The binder covers a patch of helices and loops, rich in charged side chains and dotted with aromatic ones, on bis(5'-nucleosyl)-tetraphosphatase (symmetrical) from Verrucomicrobiae.

Target sequence: MLNQTKLIARIEEHLKKDLTANRFAHVLSVRDQARNLAKRYNMDSKKVELAALLHDSLKEFSDCELLKFAKKHDFLIDEYEQDNISLIHGKLAPFFAKNQFGIDDEIVNSAMRKHTTGASKMGPVDKVLFVADFCEPLRQYSEAETVRNLAERDLEAASFEVIKHKIRKNLSKNRIIHPESFNAYNTMAQSFH

The starting minibinder, 63 residues long: MRRRVKGLSEEEKDELARRFLEENPGNRRVRAIRAAARSEEDLYAALLEFYRRIYGEDDDDWQ

Structure prediction before any mutation:
């Protein structure tokens, strides 16, 4: 308990300098929302709180900064990420967490990697972060409230609503959609019907 | 704080840059921009470019 409290304080102090005030507020709001969801589903919240705090650590990196960090860690970007470099901030966050804070937990890392596109395999912590990131109270879009209300009763249905909203938005903007988002949708659709 | 820079008057741009600077005094990138700027005009232009990069339409995590 005390060791994680000191670790959280170190993370928050570091991120307050790395992130703009608005992004830092979002990160804290995601952490609070993720904690509340974890408790609602009788989950230990410690891992999802760390994942929430760290998931956007690289969000405000430029494309150049992200590519440099990727090269440093021998991370190979795919053809879809080539068209939208910012997508890799989640997949690179585990390297940042390990380098800066010594955090190298597979459950924490998995949630951070999957929080943008989703994935075909998502465990409970992955889903809590995925949903909390979309529906935390500072979000300005109306879909956030709908997902937040659904998440109070059905995390699986809320996860499915998030991926549907993300795909729908990207279609409306004529954006390339990473194949993992379709994989996430299809896996959830098979389970949900 | 999520505002488009496109379509703002020059006065609105200056106010946005000023507020962004005031809200982010300890931010490493803001401090670097401030240290490198040679005039207030250069400072505000660089701050607005940073703002646009991070708070443009694509800063929602919809992908």
């Amino acid at each position: 308990m005390l060791n994680q409290t000191k670790l959280i304080a170190r993370i928050e102090e570091h991120l307050k300098k790395d992130l703009t005030a608005n992004r830092f507020a979002h990160v804290l709001s995601v952490r609070d929302q993720a904690r509340n969801l974890a408790k609602r589903y009788n989950m230990d919240s410690k891992k999802v709180e760390l994942a929430a705090l760290l998931h956007d650590s690289l969000k405000e990196f430029s494309d150049c900064e992200l590519l440099k960090f990727a090269k440093k860690h021998d991370f190979l970007i795919d053809e879809y990420e080539q068209d939208n470099i910012s997508l890799i901030h989640g997949k690179l966050a585990p390297f940042f967490a390990k380098n800066q804070f010594g955090i190298d937990d597979e459950i924490v890392n998995s949630a951070m990697r999957k929080h943008t596109t989703g994935a075909s395999k998502m465990g409970p912590v992955d889903k809590v972060l995925f949903v909390a990131d979309f529906c935390e109270p500072l979000r300005q879009y109306s879909e956030a409230e709908t997902v937040r209300n659904l998440a109070e009763r059905d995390l699986e249905a809320a996860s499915f609503e998030v991926i549907k909203h993300k795909i729908r938005k990207n279609l409306s903007k004529n954006r390339i959609i990473h194949p993992e988002s379709f994989n996430a949708y299809n896996t959830m659709a098979q389970s949900f019907h | 704080m999520r505002r488009r820079v496109k379509g703002l008057s020059e006065e609105e741009k200056d106010e946005l840059a000023r507020r962004f600077l005031e809200e982010n005094p300890g931010n490493r990138r803001v401090r670097a921009i401030r240290a490198a700027a040679r005039s207030e005009e250069d400072l505000y232009a660089a701050l607005l470019e940073f703002y646009r990069r991070i708070y443009g339409e694509d800063d929602d995590d919809w992908q």

However plausible they seem, all structures and binding effects here are computed, not measured. Each round changes the current lead, initially the starting design, and only improvements carry forward. Residues belong to the binder unless marked as the target's.

## Round 1

Problem: What does R28S/I54V/W62F do across helix 2, helix 3 and the tail?

Solution: Predicted affinity decreases sharply. Originally, R28 forms a salt bridge with target D18, I54 rests against target T20 and E60, and W62 nestles among target F134, Y141 and H165. With all three shortened, no reliable pose emerges.

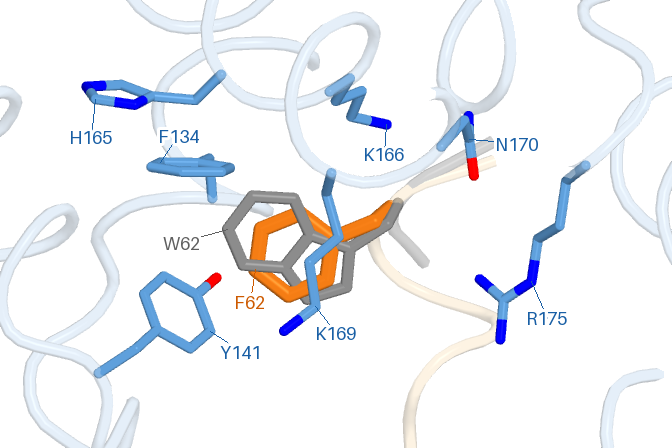
W62F near target F134, Y141 and H165, with the old side chain gray, the new orange and target residues blue. Dashes in these pictures mark polar contacts in a single prediction; only those that persist from model to model count as bonds in the text.

## Round 2

Problem: How does E23D/N27E, in helix 1 and the following loop, fare?

Solution: It is expected to be a far weaker binder. E23 only grazes target A21, while N27 hydrogen-bonds to the backbone of target L19. Glutamate cannot donate such a bond, a possible cause, but the variant's placement is uncertain.

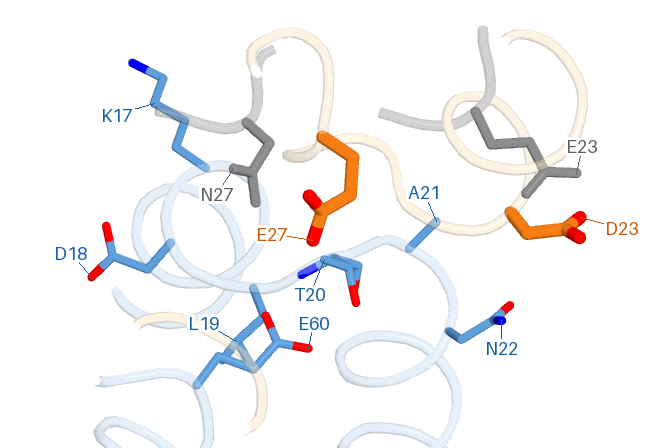
E23D/N27E laid onto the earlier pose, near target L19, T20 and A21.

## Round 3

Problem: What follows from R28D/W62F, in helix 2 and the tail?

Solution: The variant is predicted to bind much more weakly, with no dependable pose. Aspartate may repel target D18, formerly arginine's partner, and phenylalanine may underfill tryptophan's site.

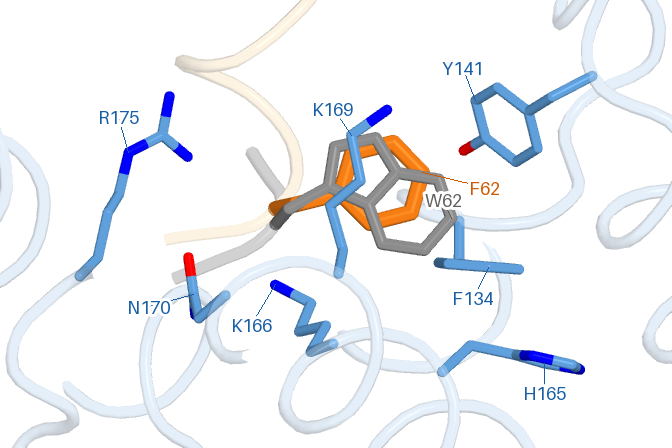
W62F beside target F134, Y141 and K166.

## Round 4

Problem: How do two new aromatics, R53Y/D61F, affect helix 3 and the tail?

Solution: They are expected to reduce affinity greatly. R53 hydrogen-bonds to the backbone of target E60 and F61, and D61 pairs with target R23 and K59. The rings probably replace these polar links poorly, though their position is unresolved.

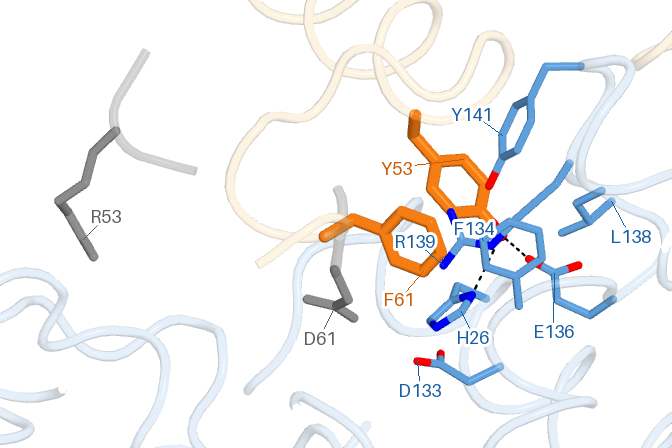
R53Y/D61F with target F134, R139 and Y141.

## Round 5

Problem: What if R2W/R28A/D58Q neutralizes charges in the opening loop, helix 2 and the tail?

Solution: Predicted affinity falls steeply. R2's positive charge no longer sits near target R23 and R139, but the salt bridges from R28 to target D18 and from D58 to target R175 vanish. Of the replacements, only Q58 even brushes the target, so the losses seem to outweigh any relief.

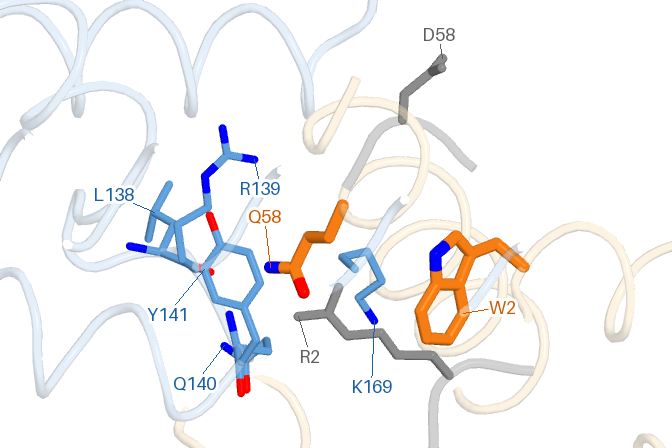
D58Q and R2W near target R139 and Q140, the old binder laid onto the new pose.

## Round 6

Problem: What comes of the loop changes G26D/W62Q?

Solution: The design is expected to be a weaker binder. Position 26 still skims target K17. Q62 abandons tryptophan's broad packing for a hydrogen bond to target K59, and the binder shifts, suggesting that the ring anchors it.

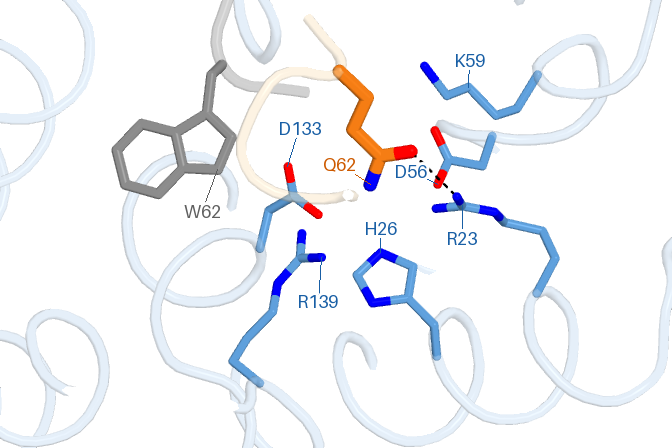
W62Q near target R23, D56 and K59, the old binder laid onto the new pose.

## Round 7

Problem: How does M1Y/I54L/D61Y, spanning both ends and helix 3, compare?

Solution: Predicted affinity is about unchanged, so the current lead stays. Y1 meets target Q140, L54 retains target E60, and Y61 trades salt bridges for packing against target R175. Gains and losses may cancel.

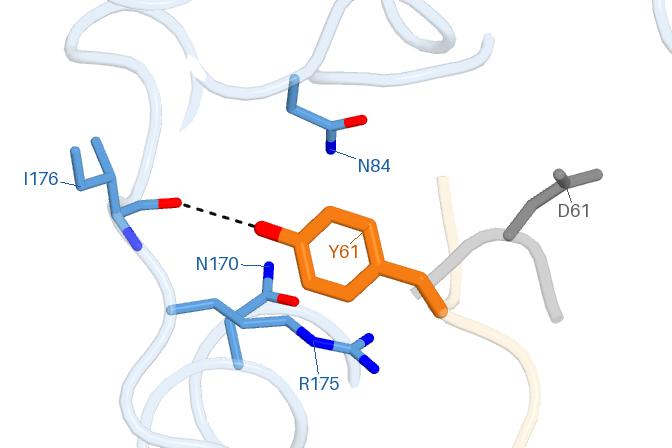
D61Y near target N170 and R175, the old binder laid onto the new pose.

## Round 8

Problem: What happens with K13L/I54F/W62F, in helices 1 and 3 and the tail?

Solution: It is predicted to bind far more weakly and cannot be placed reliably. K13 has no lasting target contact, so crowding near target T20 and E60, or the smaller ring at 62, seems a likelier cause.

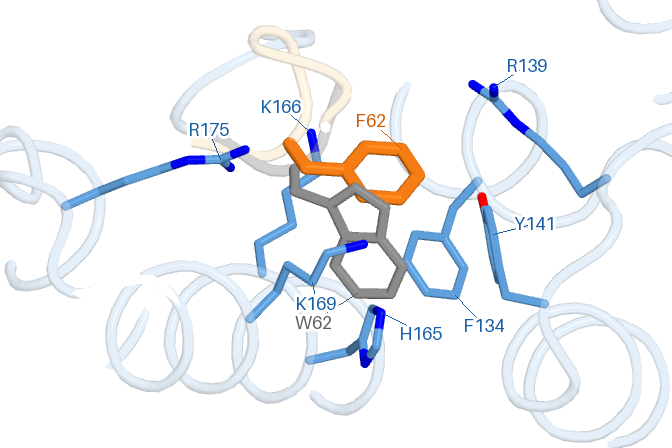
W62F among target F134, Y141 and K169.

## Round 9

Problem: What does N27A/I54L/Q63Y do before helix 2, in helix 3 and at the tail's tip?

Solution: Predicted affinity increases, making this the current lead. A27 exchanges a hydrogen bond for packing against target T20, while L54 makes only light contact. Q63 lay by target N84, N170 and R175; Y63 lies against target L87 and T116 and hydrogen-bonds to target N170 and, through backbone, K59. Tyrosine plausibly suits this partly nonpolar site, though no single change is isolated.

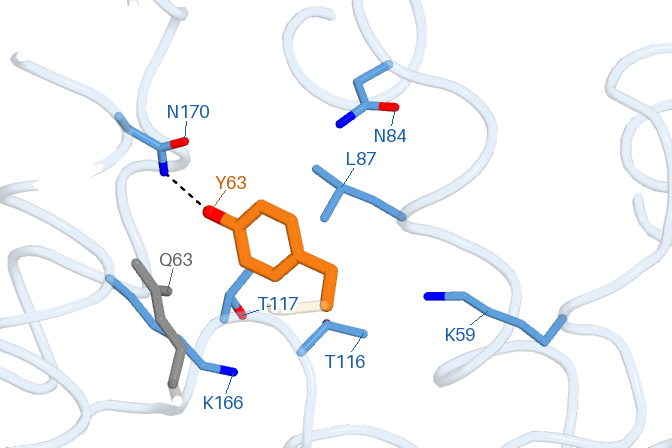
Q63Y near target L87, T116 and N170, the old binder laid onto the new pose.

## Round 10

Problem: How does R29Q/D59P, in helix 2 and the tail, turn out?

Solution: It is expected to be a much weaker binder, lacking a trustworthy pose. Glutamine cannot keep R29's salt bridge to target E65. D59 scarcely meets target Q140 and Y141, but proline could distort the tail.

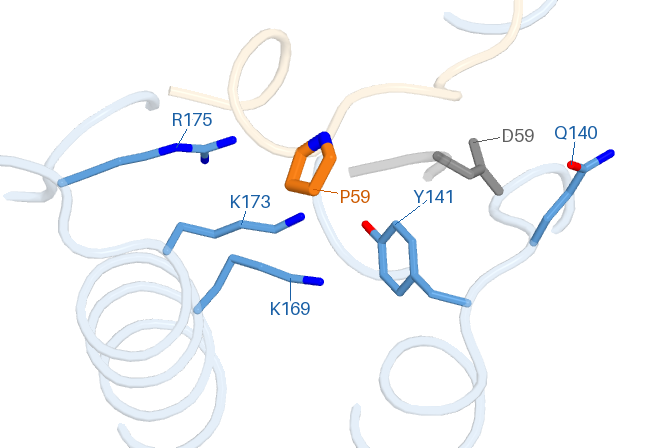
D59P laid onto the earlier pose, near target Q140 and Y141.

## Round 11

Problem: What if L54I/Y63Q restores two starting residues?

Solution: The reversal is expected to reduce affinity. I54 rests against target E60, and Q63 keeps target L87 and N170 but loses target T116 and K59. L54 and Y63 thus appear useful as a pair, with the contacts pointing toward tyrosine.

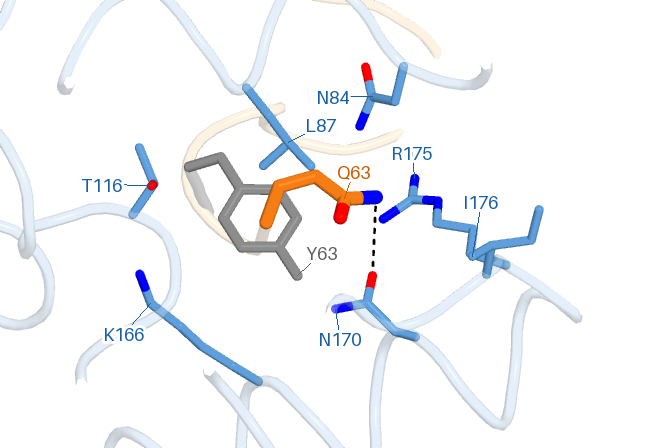
Y63Q beside target L87, T116 and N170.

## Round 12

Problem: What results from R53V/Y55H/Y63W, in helix 3 and the tail?

Solution: Predicted affinity decreases greatly. V53 loses arginine's links to target F61, S62 and D63, and H55 loses tyrosine's faint contacts. W63 still reaches target L87 and T116, yet F20 and N24 slide off target T20, perhaps because helix 3 lets go.

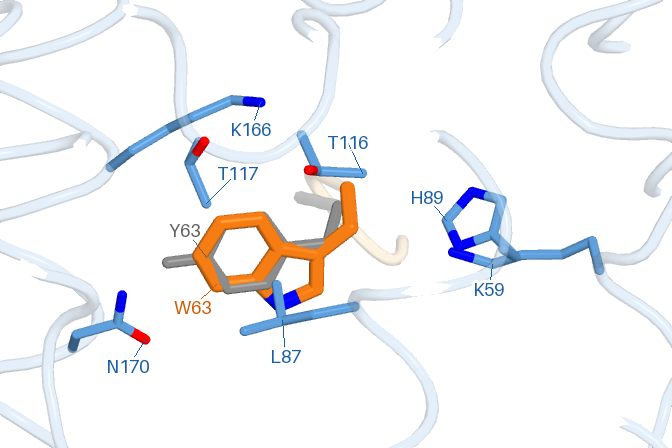
Y63W beside target L87, T116 and T117.

## Round 13

Problem: How does R29K/Y55L, in helices 2 and 3, perform?

Solution: It is predicted to bind much more weakly. K29 keeps the charge but leaves target E65 for target L138 as the binder moves, and L55 loses Y55's light contact around target N22. Either change could be responsible.

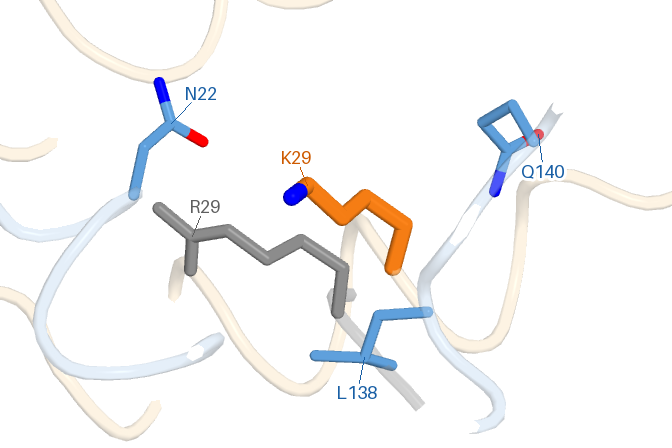
R29K near target N22, L138 and Q140, the old binder laid onto the new pose.

## Round 14

Problem: What does M1F/G26N do at the N-terminus and before helix 2?

Solution: The design is predicted to bind more tightly and becomes the current lead. F1 makes a backbone hydrogen bond with target N22, which M1 only grazed. N26 still skims target K17, and R29 loses its salt bridge. These contacts do not clearly explain the gain.

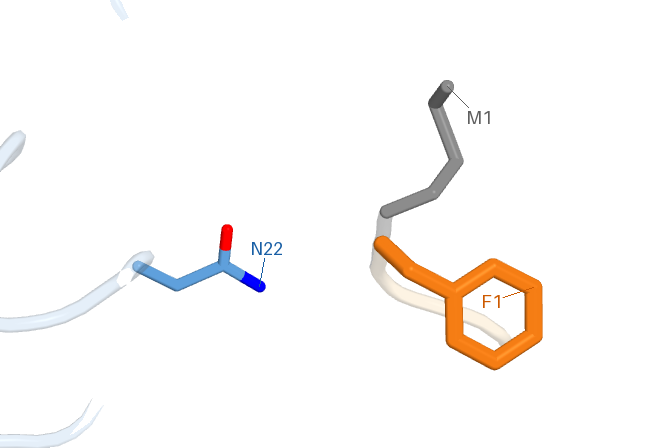
M1F beside target N22.

## Round 15

Problem: What about N24T/R28K/W62K, in helix 2 and two loops?

Solution: Predicted affinity drops sharply, and no convincing pose remains. In the current lead, N24 holds target T20 and A21, R28 pairs with target E65, and W62 lies against target K166 and K169. Those lysines might repel K62.

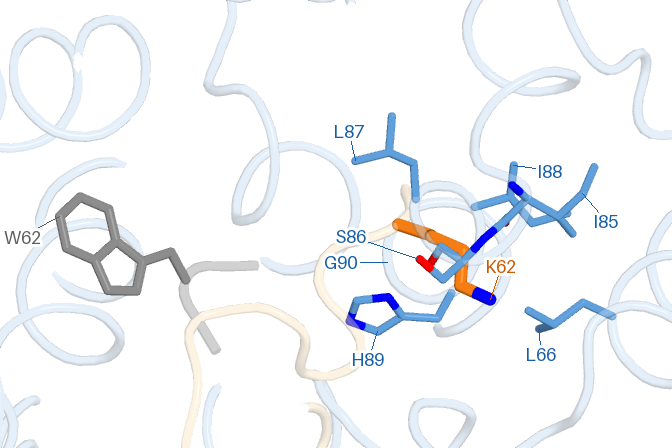
W62K laid onto the earlier pose, with target S86, L87 and H89.

## Round 16

Problem: How does F20L/D59E, in helix 1 and the tail, fare?

Solution: It is expected to be a far weaker binder. Where D59 only brushed target Q140, E59 gains a salt bridge to target R175, but the binder shifts and positions 20 and 24 lose target T20. The new bridge apparently cannot compensate.

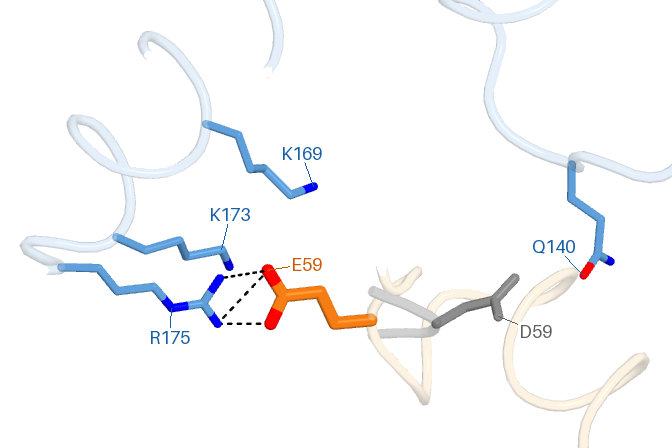
D59E near target K169, K173 and R175.

## What the predictions favor

The best design, from round 14, carries M1F/G26N/N27A/I54L/Q63Y and is predicted to bind far more tightly than the start, with a confidently modelled interface.

Final sequence: FRRRVKGLSEEEKDELARRFLEENPNARRVRAIRAAARSEEDLYAALLEFYRRLYGEDDDDWY

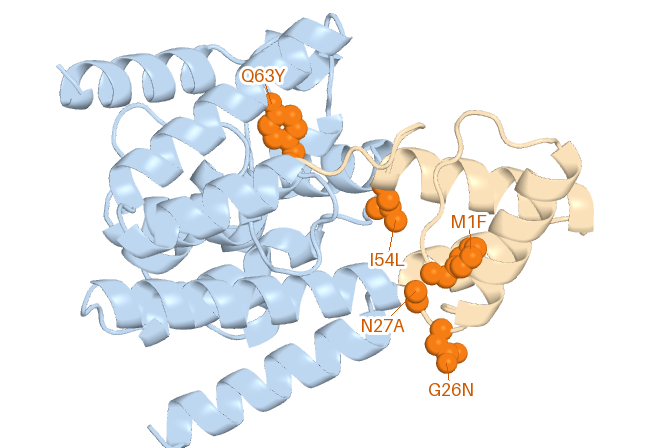
The final complex, target pale blue and binder pale orange, with changed side chains as orange spheres.

The predictions favor an aromatic tail: tryptophan at 62 against target F134, Y141 and H165, and tyrosine at 63 against target L87 and T116. Nearby, acidic D58, D60 and D61 complement the target's lysines and arginines. F20, N24, A27 and F50 enclose target T20, while arginines at 28 and 53 meet target E65 and D63.

Predicted affinity falls in every variant replacing W62, R28, R29, R53, Y55 or F20, although each also carries other changes. The models therefore argue against shrinking the aromatic anchors, removing the helical arginines or adding contacts at the cost of the packing around target T20.